Q: How does a nanobody hold a surface where greasy side chains lie among charged ones and exposed backbone needs hydrogen-bond partners? The target is a bacterial HicA family toxin from a type II toxin-antitoxin system.

Target: MNTERLLRKIKQGNVNNVALADLHRLLVGLGFDLARVRGSHHVYSHLECREIVNVQEVGGQAKPYQVRQIAHLIDRYNLELEA

Starting nanobody: QVQLQESGGGLVQPGGSLRLSCAASGSTSDILATGWYRQAPGKQREQVATIGARGSTNYADSVKGRFTISRDNAKNTVYLQMNSLKPEDTAVYYCNARYLSGTSGLPDSWGQGTQVTVSS

Predicted starting complex, target first:
């Protein structure tokens, strides 16, 4: 799924069936930087808004509660895809 | 696919300095983070320092203030400047890169390792 379509999907509350690879691309596109990896946990930080997001891989998909946390951060900080 | 080649290890006296290099080749534009890890005999491999694609850095508490990670994008090379070295820094140091792949989550690549020995 392309990054713009994924962004619209999760902002509308559709947080299920999100491929982990697509979520990693979305986070990078929103300005997050991969700060730490421990096992299946990928910790992202956003230098401008100082938020930290943990992404855990299970079966190639992101957990819905983590996608929901990301959607909330996008709305709270009005995060936009970078050009 | 990303390949990593390490250099710069060696024998140094306590208080001395070394600079490790990790040259990346292959799909380097897909790299999200590059880091240095170390493993001493009988111990688990531990993270030493990482640098993200946007330049954020993270350090293990044991090396903060003494080690600096940096990147030269023109050379696709990440450096670890190690100052004020102590005997407990003795380990094999490995470079690791995490990168995007169209068929996987975040696969990684490891370098071969370079020995750092801090001894009188």
């Amino acid at each position: 799924m392309n990054t713009e379509r994924l962004l619209r999907k999760i902002k509308q509350g559709n947080v299920n069936n999100v491929a982990l690879a697509d979520l990693h691309r979305l986070l990078v596109g929103l300005g997050f930087d991969l700060a730490r990896v421990r096992g299946s946990h990928h910790v992202y930080s956003h230098l401008e808004c100082r938020e930290i997001v943990n992404v855990q891989e299970v079966g190639g998909q992101a957990k819905p509660y983590q996608v929901r946390q990301i959607a909330h951060l996008i709305d709270r900080y009005n995060l936009e895809l970078e050009a | 696919q990303v390949q990593l080649q390490e250099s710069g290890g060696g024998l140094v006296q306590p208080g001395g300095s070394l600079r490790l290099s990790c040259a990346a080749s292959g799909s380097t534009s897909d790299i999200l983070a590059t880091g240095w890890y170390r493993q001493a005999p009988g111990k688990q491999r531990e993270q030493v320092a990482t640098i993200g694609a946007r330049g954020s850095t993270n350090y293990a508490d044991s090396v903060k203030g003494r080690f600096t990670i940096s990147r030269d994008n023109a050379k696709n090379t990440v450096y670890l400047q190690m100052n004020s070295l102590k005997p407990e820094d003795t380990a094999v140091y490995y470079c690791n890169a995490r990168y995007l792949s169209g068929t996987s989550g975040l696969p990684d690549s490891w370098g071969q390792g370079t020995q750092v020995t801090v001894s009188s």

A: Its binding loops have to match that patchwork. CDR2 runs along a target strand at Asp33, while CDR1 and CDR3 meet Leu34 and the helix bearing His24 and Arg25. Numbering is sequential along each chain, not an antibody scheme. All structures and outcomes here are computed predictions about the interface, not measurements.

Q: With the starting nanobody as the baseline, what do S101A and L106K do in CDR3?

A: They are predicted to be severely damaging. Binder Ser101 only grazes the target, but Leu106 nestles against target His24, Leu34 and His42. The candidate has no reliable pose, possibly because lysine brings a charge into that partly greasy patch.

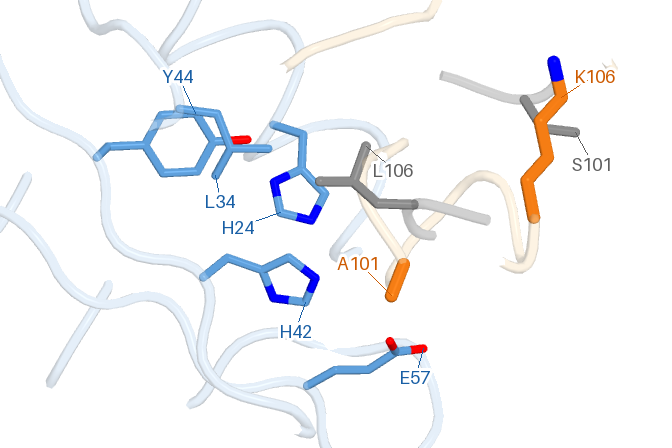
L106K and S101A on the baseline pose near target His24, Leu34 and His42, with old side chains gray, new ones orange and target residues blue. In every panel, a dashed line is a polar contact in that particular model; the text follows the consensus of the predictions, so the two can differ.

Q: What about G52F in CDR2, with L100S and G102A in CDR3?

A: This is expected to be a much weaker binder, with no settled placement. Serine gives up the bulk that binder Leu100 rests against target Arg25, where Gly102 also brushes. Phenylalanine may crowd Gly52's spot beside target Asp33 and Leu34.

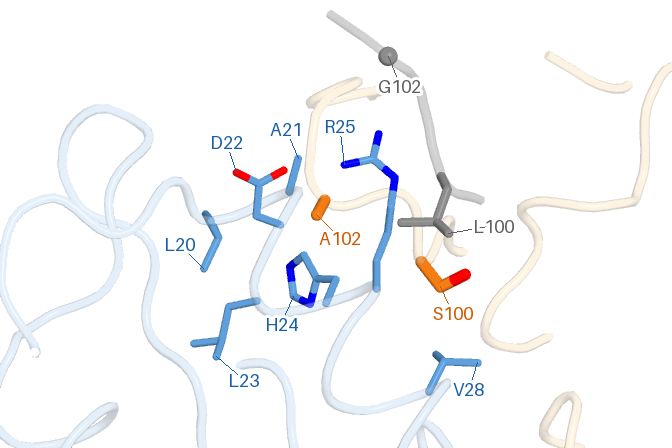
L100S and G102A on the baseline pose near target Ala21, His24 and Arg25.

Q: And G52F with A33I and G55D?

A: The candidate underperforms badly in silico and docks nowhere convincingly. Binder Ala33 touches target Leu34, and Gly55 hydrogen-bonds through its backbone to target Asp33. Larger residues may not fit, and the new aspartate could repel the target's.

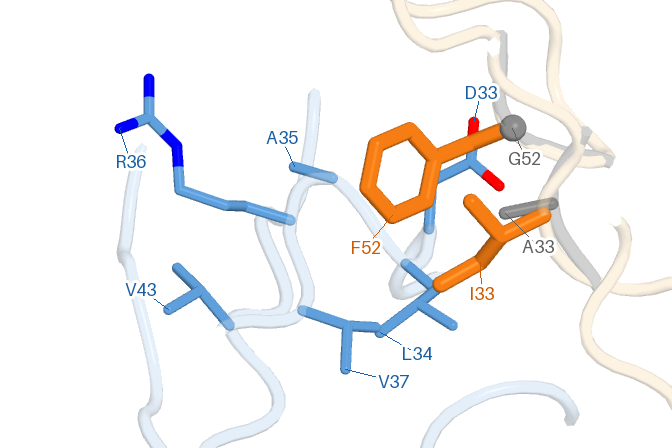
G52F and A33I on the baseline pose beside target Asp33, Leu34 and Ala35.

Q: How do D30N in CDR1 and L106A fare?

A: They are predicted to be tolerated, with no real gain, so the baseline stays. Binder position 30 has no lasting contact either way. Ala106 keeps target His24 but loses Leu34 and His42. Binder Leu32 shifts from target Val28 to His24 and Leu100 reaches target Ala21, which may compensate.

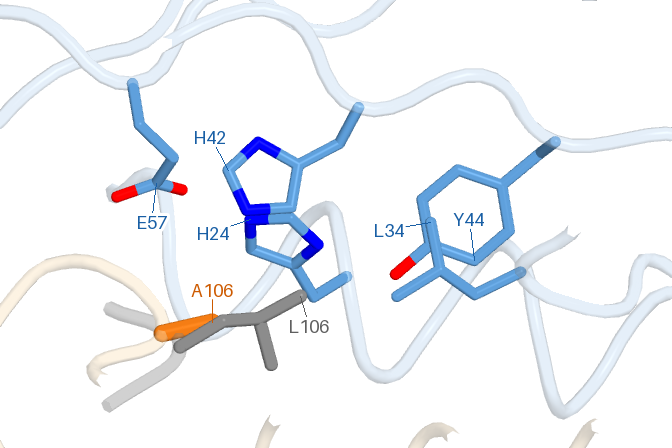
L106A beside target His24, Leu34 and His42.

Q: What happens with S56R, L100Y and L106H?

A: The set is computed to be highly unfavorable, leaving the pose uncertain. Binder Ser56 hydrogen-bonds to target Asp33 and touches Leu47. Arginine complements aspartate in charge but may be too long here, and both CDR3 leucines give way to more polar rings.

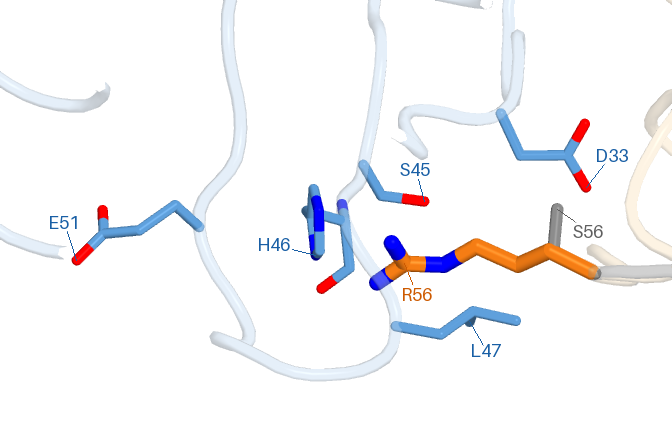
S56R on the baseline pose near target Asp33, Ser45 and Leu47.

Q: Take A53G, R54P and G102D.

A: That makes a far poorer predicted binder, without a dependable pose. Binder Arg54 hydrogen-bonds to the backbone of target Val28 and Phe32 and forms a salt bridge with Glu82. Its backbone, like Ala53's, also bonds to target Asp33. Proline has neither the charge nor a backbone NH, making it a likely culprit.

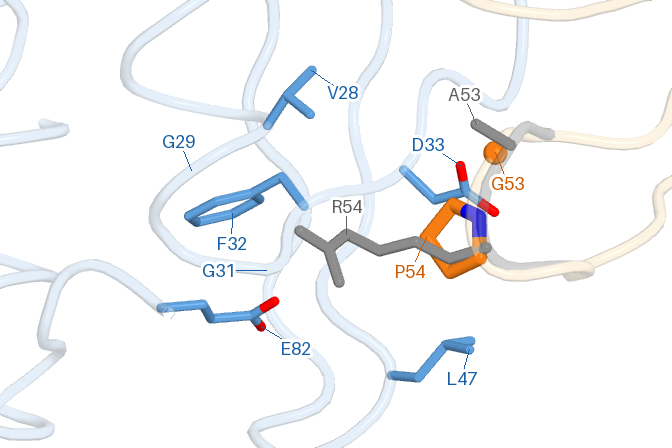
R54P and A53G on the baseline pose near target Val28, Phe32, Asp33 and Glu82.

Q: How about G52H and S56L?

A: The pair is predicted to be very damaging, and no clear docking emerges. Leucine cannot make binder Ser56's side-chain hydrogen bond to target Asp33, and histidine puts a ring where Gly52 just skims the strand. Crowding is a plausible cause.

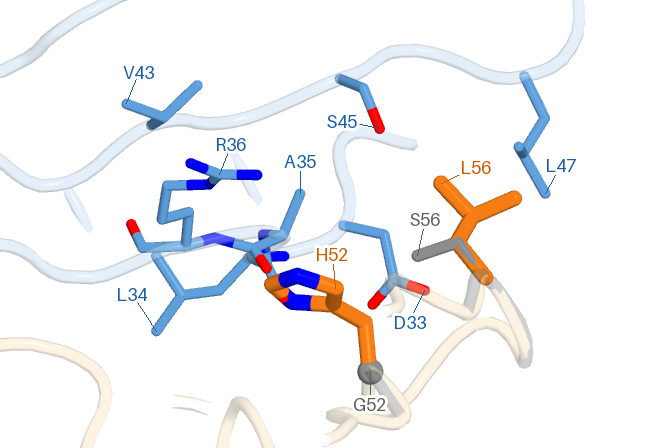
S56L and G52H on the baseline pose near target Asp33, Leu34 and Leu47.

Q: And G55L with L106S?

A: Binding is expected to be far weaker, with the placement unresolved. Glycine allows backbone turns that leucine resists, so binder position 55 may lose its bond to target Asp33. Serine also removes Leu106's greasy surface from target Leu34 and His42.

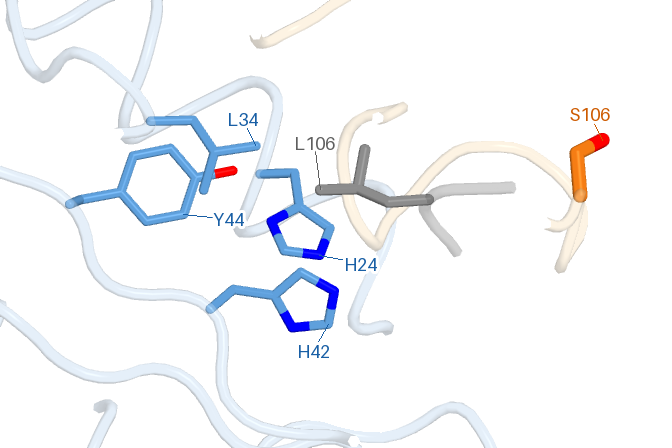
L106S on the baseline pose near target His24, Leu34 and His42.

Q: What do G52V, N58Y and R98Y give?

A: A candidate that underperforms heavily in silico, with no trustworthy pose. Binder Arg98 lies against target Leu34 and Val37, and Asn58 grazes Ala35; rigid rings may fit neither spot. Every replacement of binder Gly52 so far accompanies a large loss, though never as a lone swap.

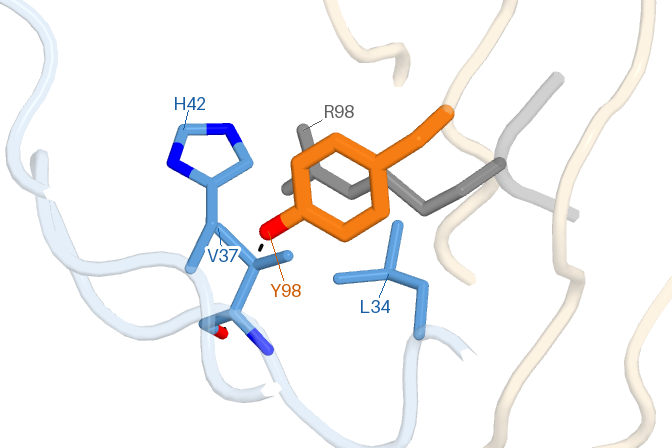
R98Y with target Leu34, Val37 and His42.

Q: What about N58V and G105L?

A: They are computed to be strongly unfavorable. Binder Asn58 and Gly105 lightly touch target Ala35 and His24, but the candidate sits differently, with Val58 against target Leu47 and Glu48, and Leu105 against Ile52. The added greasy side chains find partners, but in a different binding mode.

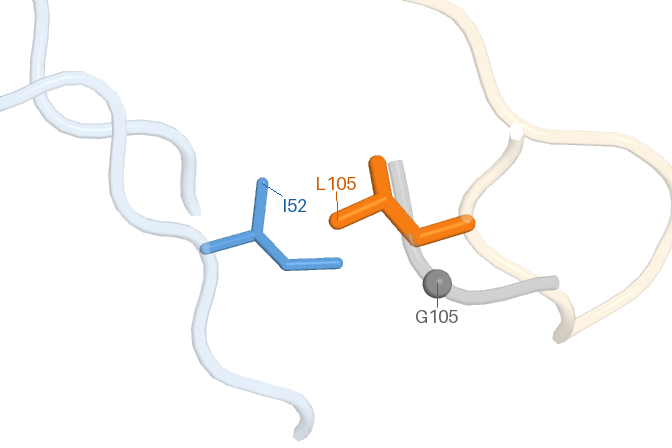
G105L near target Ile52, with the old binder laid onto the new pose.

Q: How do T28V, S56A and N58D compare?

A: They are predicted to be advantageous and become the baseline. Binder Asp58 trades a glancing touch on target Ala35 for a salt bridge with Arg36. Ala56 loses serine's side-chain hydrogen bond but keeps the backbone one to target Asp33, and binder position 28 still has no stable contact. Binder Thr50 loses its bond to target Ala35, and Arg98 leaves target Leu34. The new charge pair plausibly drives the gain, though it is not isolated.

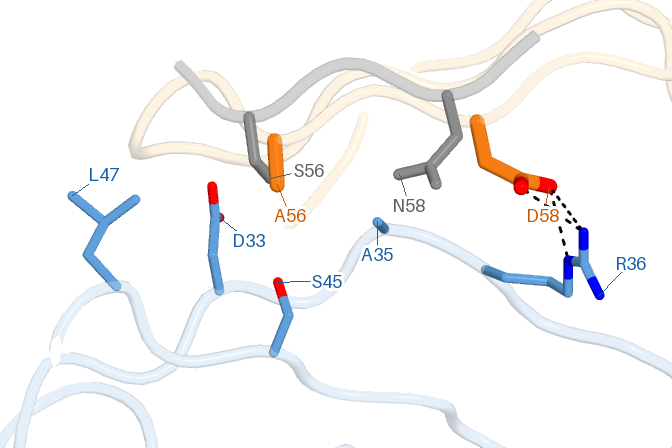
S56A and N58D beside target Asp33, Ala35 and Arg36.

Q: From there, what do T50M, R54V and S101E do?

A: They yield a much poorer predicted binder with no well-defined pose. Valine cannot reproduce binder Arg54's side-chain hydrogen bonds or its salt bridge to target Glu82. Methionine may also crowd Thr50's contact with target Ala35, and glutamate may disturb Ser101, whose backbone bonds to target Arg25 in this baseline.

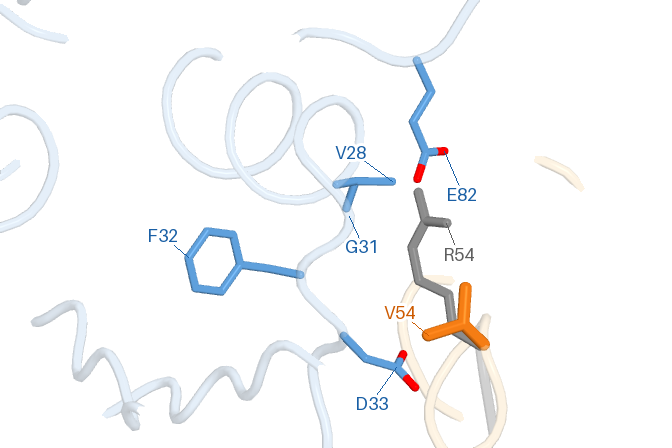
R54V on the baseline pose near target Val28, Phe32, Asp33 and Glu82.

Q: And L32W, A33W and R98F?

A: These are predicted to be severely damaging, and the docking becomes unreliable. Binder Leu32 and Ala33 both meet target Leu34, and Arg98 meets Val37. Aromatic rings suit greasy surfaces, but three large ones probably overfill this one.

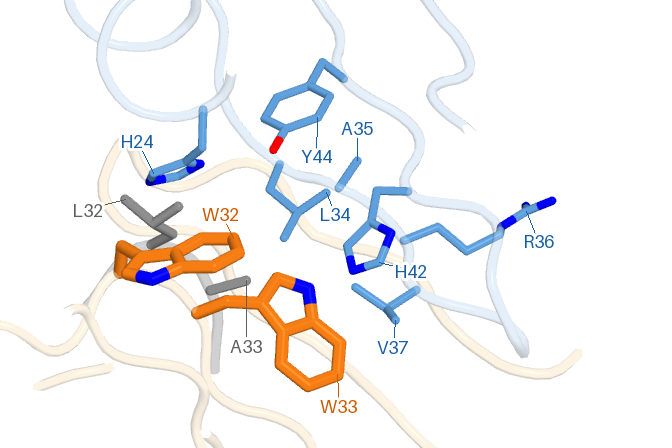
L32W and A33W near target His24, Leu34 and Val37.

Q: What about D30N with R98L?

A: The pair underperforms in silico. Binder Asn30 makes no lasting contact, and position 98 moves from target Val37 to His42. Binder Leu32 exchanges target Val28 and Leu34 for His24, a loss of greasy contact that may outweigh a new hydrogen bond from binder Tyr37 to the backbone of target Val37.

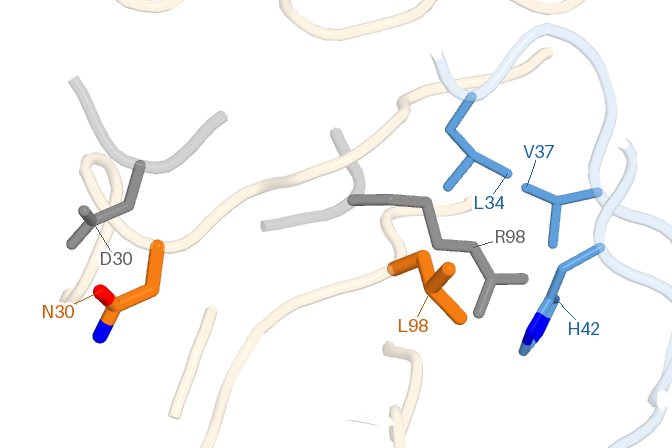
R98L and D30N, with target Leu34, Val37 and His42.

Q: How do A53I and L106A fare?

A: They are computed to be neutral and are not kept. Binder Ile53 preserves alanine's backbone bond to target Asp33. Ala106 holds target His24, drops His42 and gains a backbone bond to Glu57. Binder Leu32 loses target Val28 and Ser101 loses its bond to Arg25, so the changes seem to cancel.

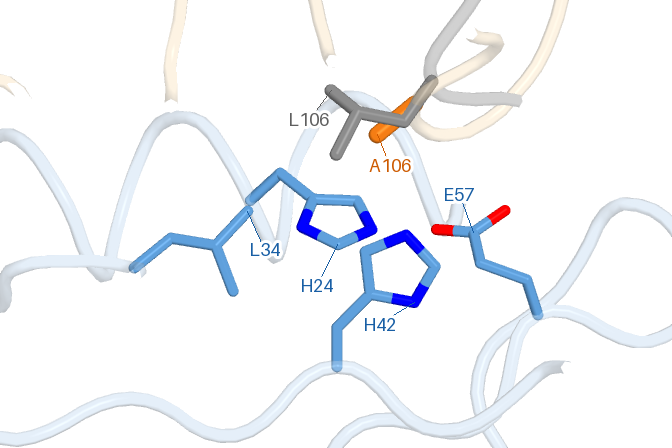
L106A beside target His24, His42 and Glu57.

Q: And D30N, A53I and R98L together?

A: This candidate outperforms the baseline in silico and replaces it. Binder Leu98 touches target Val37 as arginine does, Ile53 keeps the backbone bond to target Asp33, and Asn30 stays free. Since D30N with R98L is unfavorable, A53I makes the difference in this combination, though the contacts do not show why.

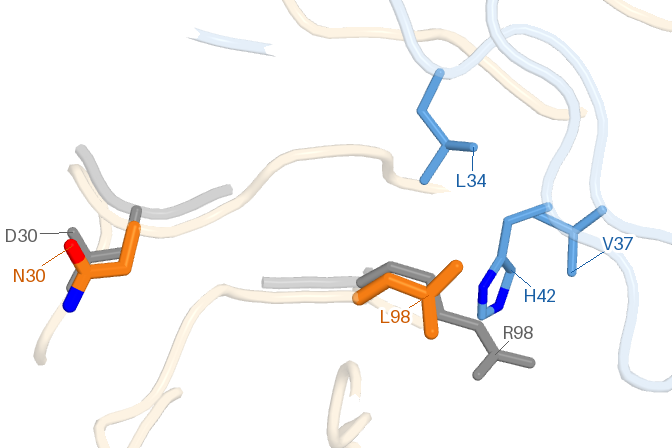
R98L and D30N, with target Leu34, Val37 and His42.

Q: What do L106A and P107I add to that?

A: They give a better predicted binder and are carried forward. Binder Ala106 again keeps target His24 and trades His42 for a backbone bond to Glu57. Binder Leu98 picks up target His42, Leu100 gains Ala21, and Leu32 moves from target Val28 to His24. Position 107 has no steady contact before or after, so removing proline may help by letting the loop resettle. Neither swap is isolated.

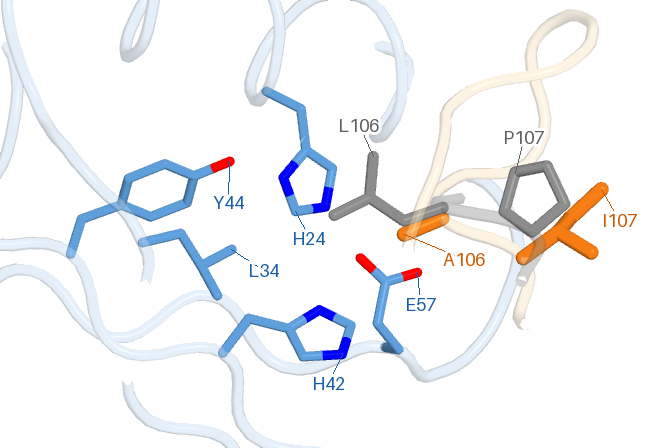
L106A and P107I near target His24, His42 and Glu57.

Q: Which design is best overall?

A: The one carrying T28V, D30N, A53I, S56A, N58D, R98L, L106A and P107I. It has a confidently modelled interface and is expected to be a much stronger binder than the start.

Final nanobody: QVQLQESGGGLVQPGGSLRLSCAASGSVSNILATGWYRQAPGKQREQVATIGIRGATDYADSVKGRFTISRDNAKNTVYLQMNSLKPEDTAVYYCNALYLSGTSGAIDSWGQGTQVTVSS

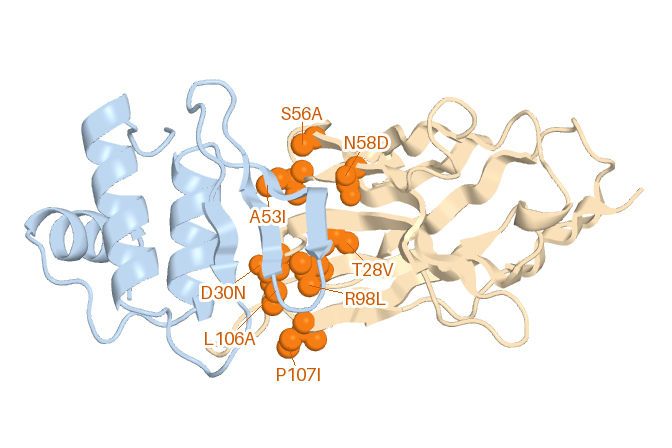
The final complex, with the target pale blue, the binder pale orange and side chains that differ from the start as orange spheres.

Q: What does this target want from a binder?

A: The predictions favor a CDR2 whose backbone at positions 53 to 56 hydrogen-bonds to target Asp33, with glycines at 52 and 55 and a small residue at 56. They favor complementary charges on either side: binder Arg54 for target Glu82 and the nearby backbone, and binder Asp58 for target Arg36.

Elsewhere they favor modest nonpolar side chains: binder Ala33 and Leu98 against target Leu34, Leu32 and Ala106 against target His24, and Leu100 along the helix. They disfavor candidates that replace binder Arg54 or those two glycines, put large rings at 32, 33 or 98, or place polar or charged residues at 106. These warnings all come from combined swaps, so blame on any single position remains an inference.